Interface substitutions in a minibinder against a Mucilaginibacter BACON domain-containing protein

The starting design is a 78-residue minibinder that lays its second and fourth helices across strands and loops of its target, a BACON domain-containing protein from Mucilaginibacter. All structures and binding effects described here are computed, and none is measured.

Target sequence: MKKIIFLSLFTLLTIFTFSCKKSNSHTVKYTIQGTAKSAVTYVDGNGNTQNVTGADASWTTSFASTEHGLALKLTVISIDGSNIGGKIFIDGNQTAASNGNSGSVSITATLP

Starting design: SVEDDLEDVLEELAYYAKNEEEPESEKEFNKLAKKLSKLVEVGKKKNKKKVIKILKKWRDKMDGAARQLLILIIRELQ

This is the structural model for those sequences.
Amino acid sequence: MKKIIFLSLFTLLTIFTFSCKKSNSHTVKYTIQGTAKSAVTYVDGNGNTQNVTGADASWTTSFASTEHGLALKLTVISIDGSNIGGKIFIDGNQTAASNGNSGSVSITATLP
Amino acid sequence: SVEDDLEDVLEELAYYAKNEEEPESEKEFNKLAKKLSKLVEVGKKKNKKKVIKILKKWRDKMDGAARQLLILIIRELQ
Repeated sequence: MKKIIFLSLFTLLTIFTFSCKKSNSHTVKYTIQGTAKSAVTYVDGNGNTQNVTGADASWTTSFASTEHGLALKLTVISIDGSNIGGKIFIDGNQTAASNGNSGSVSITATLP
Repeated sequence: SVEDDLEDVLEELAYYAKNEEEPESEKEFNKLAKKLSKLVEVGKKKNKKKVIKILKKWRDKMDGAARQLLILIIRELQ
């Protein structure tokens, strides 16, 4: 009786721990802040570098990725060197940001 | 001359664009981008065609965000 209950509890515990390890798709979002036109370079969900010429203050992009450990990167350069900012969000949480004190920004994050 | 200064700034910009790991590269890149903007404003009043020609030459030598910056500047001049 007690030995059977112990085996059931151990089996239940292992099922619970196995279920907690699931890591799936994450949503990445890049945003910029500033008033000047800018050149933007970013790493997409496949690890490829994408280029945006003439981004404005409303520019943003988002994508899903399942690549654990993917090195995310956002580089933003204002056309005139005026202050510009950038942010990286993973699943709606800000994971990287610049201070907006430079006309050139390079920030990184790692996909969980 | 403005053209010689433009060449010098673009050469330095290309160096820092390739060496992003250096501790001061972002700061130096920003200083050079500001200087570039000022030189383009002065140079376009003197000889816009020559400024565009120099910018296109260096664009073809650059990659990444620095290349996109030059593309943007050239677009705004045309």

On binder helix 2, Phe29 rests on target Ile77, while Glu26, Asn30, Lys34 and Ser37 meet the target stretches around Gly81 and Gly103. Helix 4 covers target Ile77 and Ile79 with Ala65, Leu69, Leu72 and Ile73, and its Gln68 hydrogen-bonds to target Thr53. Binder Glu20 and Glu76 form salt bridges with target Lys73 and Lys37, respectively. Each mutant is made from the best design so far, and its substitutions are kept only where stated.

By the model's reckoning, the F29H/L69M/L72I mutant is a far weaker binder than the starting design. The original side chains cover target Ile77 and Ile79, and the mutant cannot be placed reliably. A poorer hydrophobic fit is plausible, but no single substitution can be blamed.

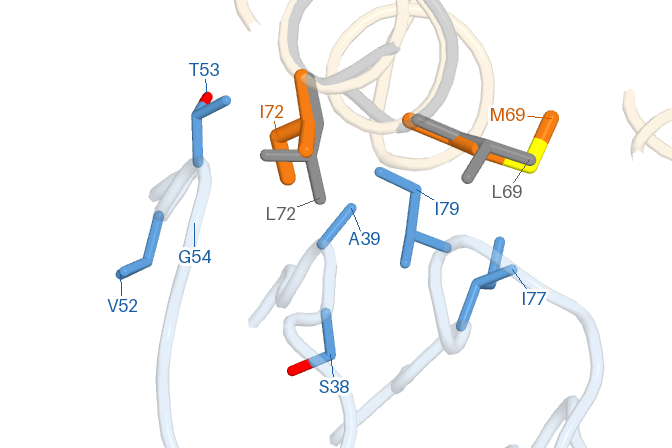
L72I and L69M overlaid on the earlier pose near target Ile77 and Ile79, with old side chains gray, new ones orange and target residues blue. Here and below, any dashes link polar atoms that lie close in one sampled model; a bond that most other predictions lack is treated as absent in the text.

E26K with E76N is predicted to be a large regression from the starting design. Binder Glu26 contacts target Ser104 and Val105, and binder Glu76 pairs with target Lys37. The new contacts are uncertain, but neutral asparagine cannot keep that salt bridge.

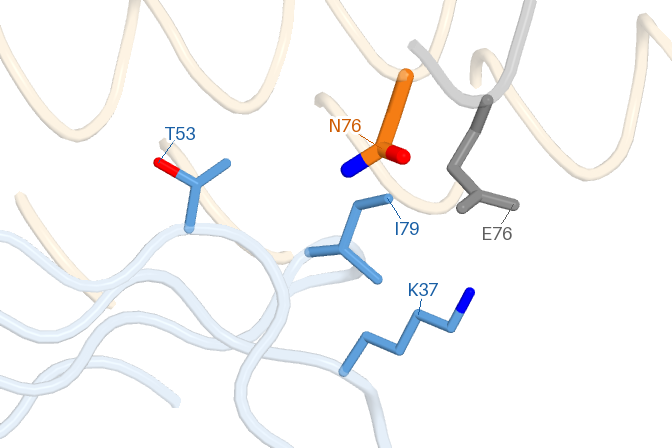
E76N overlaid on the earlier pose, with target Lys37, Thr53 and Ile79.

Modeling suggests that N30G greatly loosens binding relative to the starting design. Binder Asn30 hydrogen-bonds to the backbone of target Gly103, and the mutant has no dependable placement. Glycine removes the side chain and tends to destabilize helices, either of which may matter in this sequence.

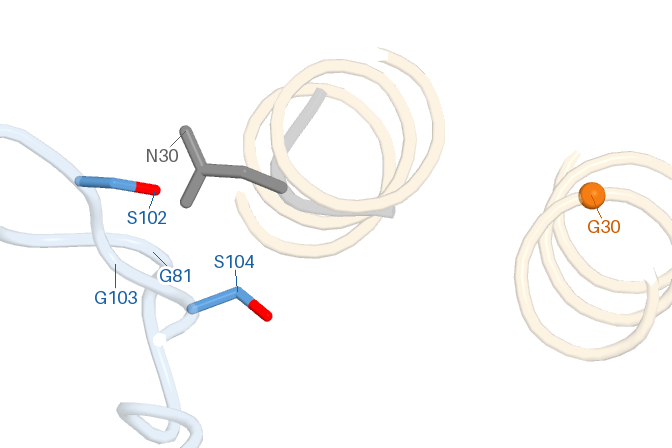
N30G overlaid on the earlier pose, with target Gly81 and Gly103.

When introduced together, E20D, N30G and I71K are predicted to impair binding severely. They shorten the acid that reaches target Lys73, remove the amide at target Gly103 and put a charge beside target Thr53. The resulting complex is too uncertain to separate these effects.

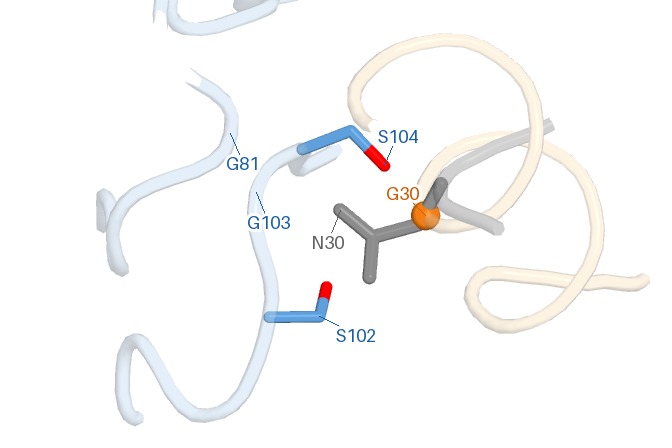
N30G beside target Ser102, Gly103 and Ser104.

Predicted binding by the Q68L/E76Y mutant trails far behind that of the starting design. No clear binding mode emerges. Leucine cannot reproduce the glutamine's hydrogen bond to target Thr53, nor tyrosine the salt bridge to target Lys37, so either loss may contribute.

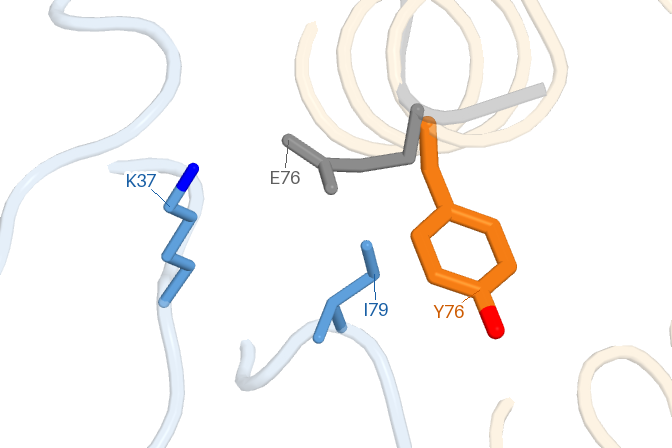
E76Y overlaid on the earlier pose, with target Lys37 and Ile79.

The F29Y/L72T mutant shows sharply reduced binding in the model. Binder Phe29 lies on target Ile77, and binder Leu72 sits among target Lys37, Ser38, Thr53, Gly54 and Ile79. The new contacts are unresolved, but threonine may underfill that niche, and both substitutions add polarity.

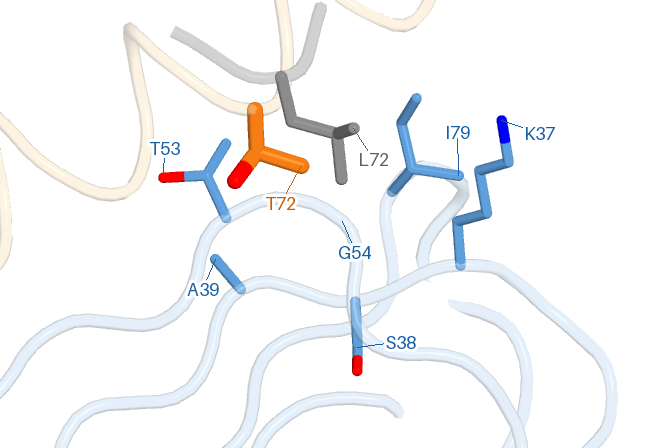
L72T overlaid on the earlier pose, with target Ser38, Thr53 and Ile79.

By the model's estimate, the E26Q/N30G/Q68E mutant binds far more weakly than the starting design. The replaced residues touch target Ser104 and Val105, Gly103, and Asn51 and Thr53, respectively. Without a trustworthy complex, the loss cannot be apportioned among them.

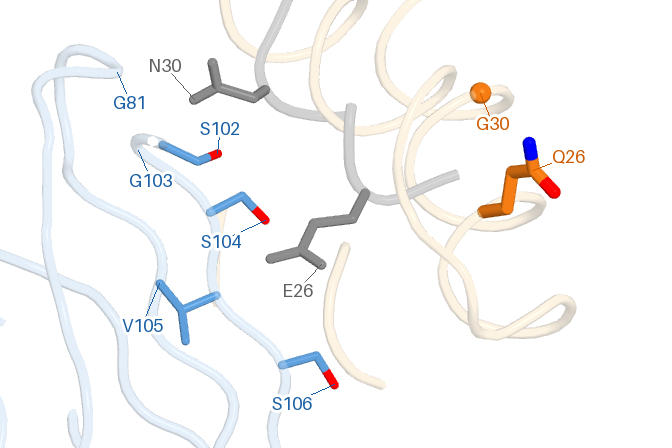
N30G and E26Q overlaid on the earlier pose, with target Gly103, Ser104 and Val105.

E26Q alone is computed to be a large step back from the starting design. Glutamine keeps roughly the shape of the glutamate lying against target Ser104 and Val105, yet the mutant finds no convincing position. The contacts do not explain so large an effect.

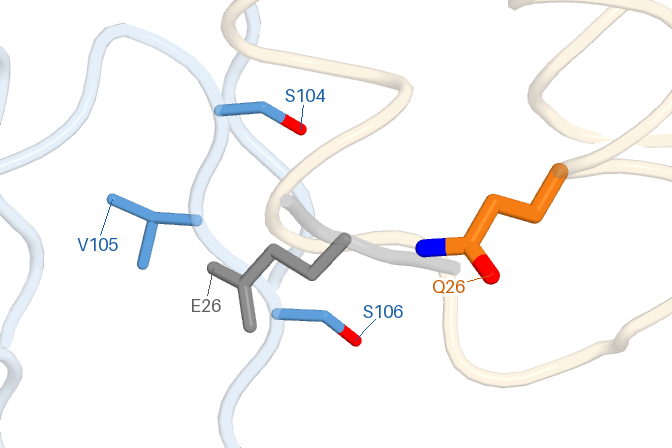
E26Q overlaid on the earlier pose, with target Ser104, Val105 and Ser106.

The modeled complex suggests that E12K with I71K tightens binding relative to the starting design. Binder position 12, on helix 1, has no lasting target contact before or after, and binder Lys71 only grazes target Thr53, where isoleucine rested. Binder Phe29 gains contact with target Ser104, but the cause of the improvement is unclear. Both substitutions are carried forward.

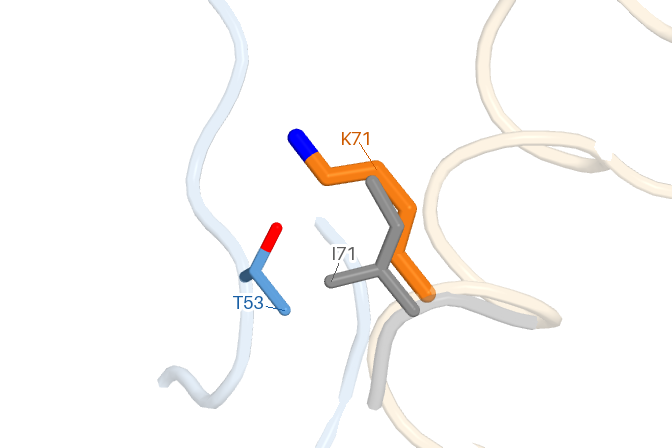
I71K beside target Thr53.

When introduced into this new background, N30G is predicted to impair binding severely. The side chain that bonds to target Gly103 is again removed, and the placement is again unreliable. The added lysines evidently do not compensate.

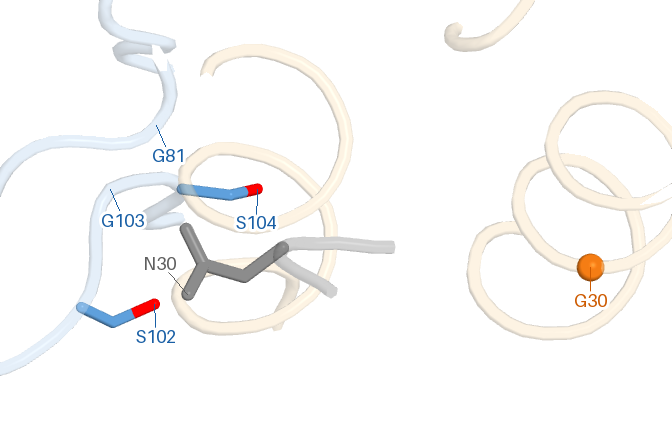
N30G overlaid on the earlier pose, with target Gly81, Gly103 and Ser104.

Computed binding by the E20D/N30H/E76W mutant falls far short of the best design so far. The substitutions alter the binder's partners for target Lys73, Gly103 and Lys37, and no credible complex results. Shorter reach, added bulk and lost charge are all possible causes.

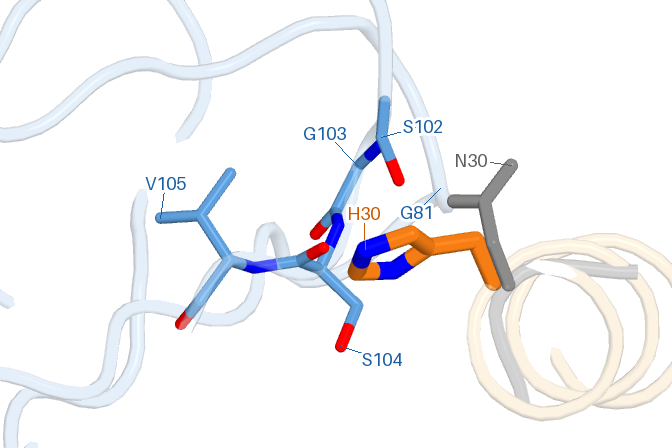
N30H overlaid on the earlier pose, with target Gly103, Ser104 and Val105.

The K34Q/K71S mutant shows reduced predicted binding. Binder Gln34 keeps the lysine's contact with target Gly81 and adds a hydrogen bond to its backbone, while binder Ser71 still only brushes target Thr53. Elsewhere, binder Ala65 leaves target Thr75, binder Leu72 leaves target Gly54, and binder Arg75 loses a hydrogen bond to the target Thr53 backbone. These losses may outweigh the new bond.

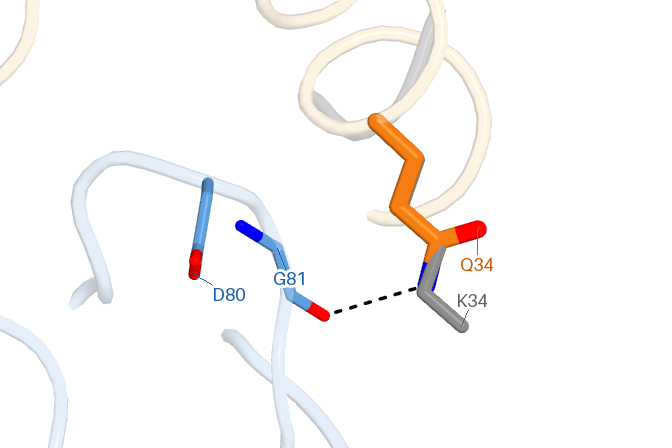
K34Q beside target Asp80 and Gly81.

By the model's reckoning, the N30H/S37N/R75T mutant is a much weaker binder than the best design so far. Binder Asn30 and Arg75 bond to the target backbone at Gly103 and Thr53, and binder Ser37 touches target Asp80. Differently shaped replacements may miss these partners, although their positions are unresolved.

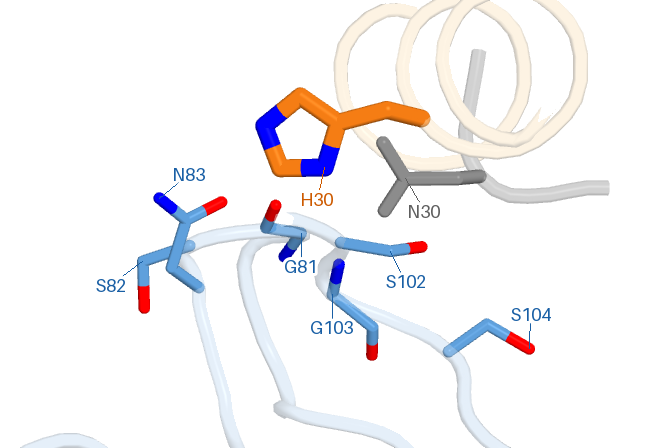
N30H overlaid on the earlier pose, with target Gly81, Ser82 and Gly103.

N30H with L69M is a large predicted regression from the best design so far. The mutant has no well-defined placement. Histidine may crowd the target loop at Gly103, and flexible methionine may cover target Ile77 and Ile79 less snugly than leucine, but neither effect is isolated.

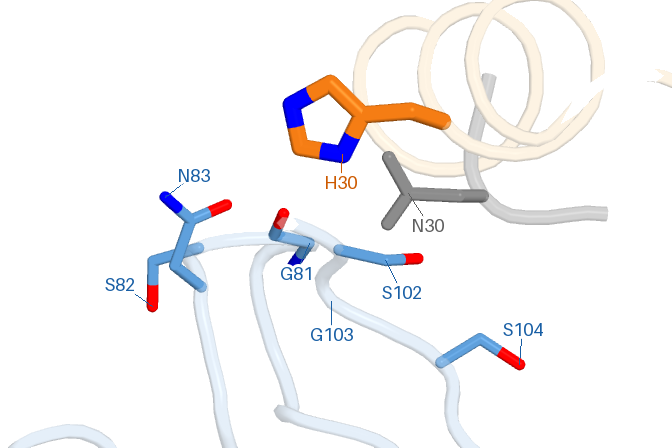
N30H overlaid on the earlier pose, with target Gly81, Asn83 and Gly103.

Modeling suggests that E26F with E76Q greatly loosens binding. In the best design so far, binder Glu26 only skims target Ser102, Ser104, Val105 and Ser106. An aromatic ring may suit this mostly polar patch poorly, and glutamine cannot form the salt bridge to target Lys37, though the new arrangement is uncertain.

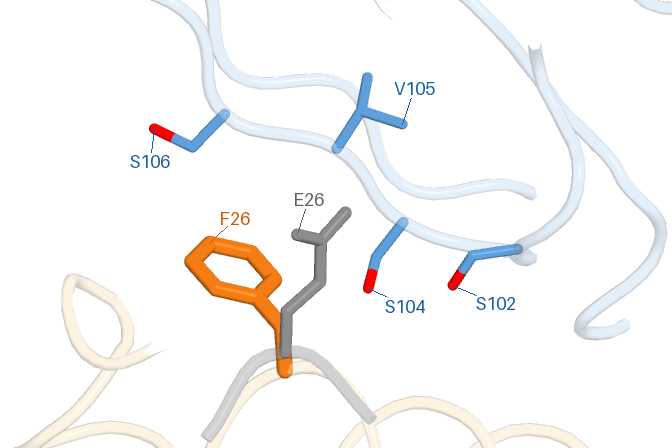
E26F beside target Ser102, Ser104, Val105 and Ser106.

When introduced alone, Q68I is expected to impair binding severely. Binder Gln68 lies against target Asn51 and hydrogen-bonds to target Thr53, whereas the mutant cannot be positioned with confidence. Together with the earlier leucine mutant, this suggests that the site prefers a polar side chain.

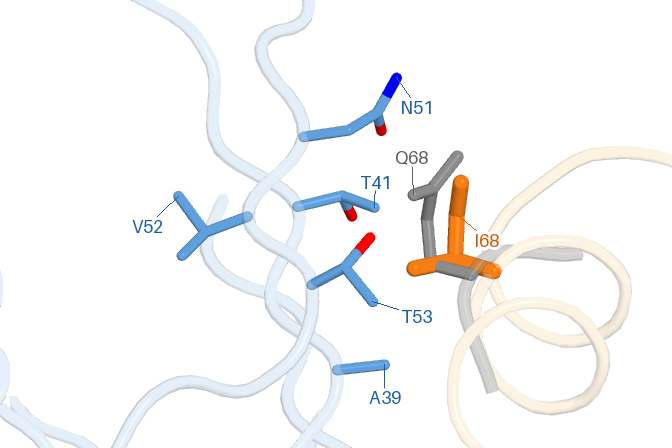
Q68I beside target Ala39, Asn51 and Thr53.

Predicted binding by the E76Q mutant trails that of the best design so far. Binder Gln76 still touches target Ile79 but loses the salt bridge to target Lys37. Binder Arg75 also loses its bond to target Thr53, while binder Gln68 gains contact with target Ala39. Since the substitution nearly preserves shape, the missing charge is the likely cause.

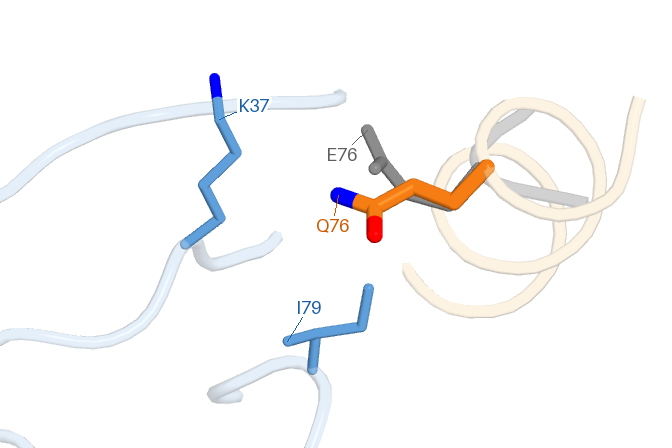
E76Q beside target Lys37 and Ile79.

The Q68E mutant shows improved binding in the model. Binder Glu68 retains the contact with target Asn51 and the hydrogen bond to target Thr53, and also reaches target Ala39. A carboxylate may accept that hydrogen bond more strongly than an amide does. Q68E is carried forward with E12K and I71K.

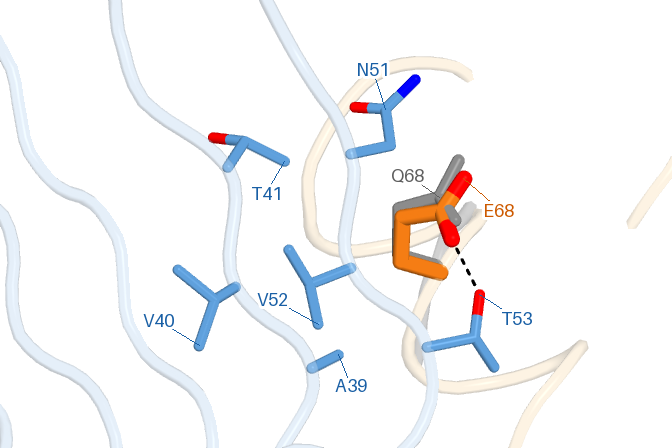
Q68E beside target Ala39, Asn51 and Thr53.

By the model's reckoning, the E26Q/F29I/N30G mutant is a far stronger binder than the best design so far. Where binder Glu26 touched target Ser104, Gln26 lies against target Val105 and Ser106, hydrogen-bonds to the Ser106 backbone, and bonds through its own backbone to target Ser102. Binder Ile29 keeps the phenylalanine's contacts with target Ile77 and Ser104, while binder Gly30 gives up the bond to target Gly103 and only grazes that loop.

Elsewhere, binder Glu20 gains packing against target Lys73 and Thr75 and a hydrogen bond to the latter, although binder Arg75 leaves target Thr53 and binder Glu76 leaves target Ile79. Smaller residues at binder positions 29 and 30 may let helix 2 settle differently. E26Q and N30G each fare badly alone in earlier backgrounds, so their effects appear to depend on context, and F29I is never tested alone. All three are kept.

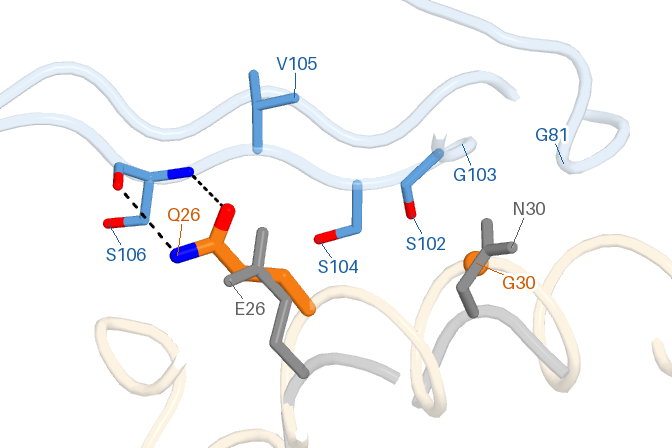
E26Q and N30G beside target Ser102, Gly103, Val105 and Ser106.

The best design overall carries E12K, E26Q, F29I, N30G, Q68E and I71K. It has a confidently modeled interface and is predicted to bind far better than the starting design.

Final design: SVEDDLEDVLEKLAYYAKNEEEPESQKEIGKLAKKLSKLVEVGKKKNKKKVIKILKKWRDKMDGAARELLKLIIRELQ

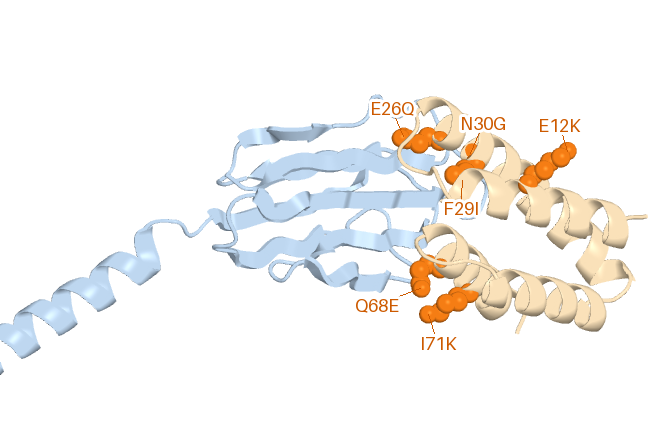
The whole final complex, with the target pale blue, the binder pale orange and side chains that differ from the start as orange spheres.

The predictions favor a binder that covers target Ile77 and Ile79 with aliphatic side chains, here Ile29, Ala65, Leu69, Leu72 and Ile73. Around this center they favor acids: binder Glu20 and Glu21 pair with target Lys73, binder Glu76 pairs with target Lys37, and binder Glu68 hydrogen-bonds to target Thr53. Facing target Ser102 to Ser106, they favor binder Gln26, Ile29 and Gly30 as a set. Binder Lys12 and Lys71 accompany a predicted gain but have no clear interface role.

The predictions disfavor a hydrophobic residue at binder position 68, loss of the negative charge at 76, and Gln26 or Gly30 with Phe29 still in place. Mutants with Asp20, His30 or replacements for Leu69 or Leu72 in the binder also fare poorly, although always alongside other substitutions, so those cautions are less certain.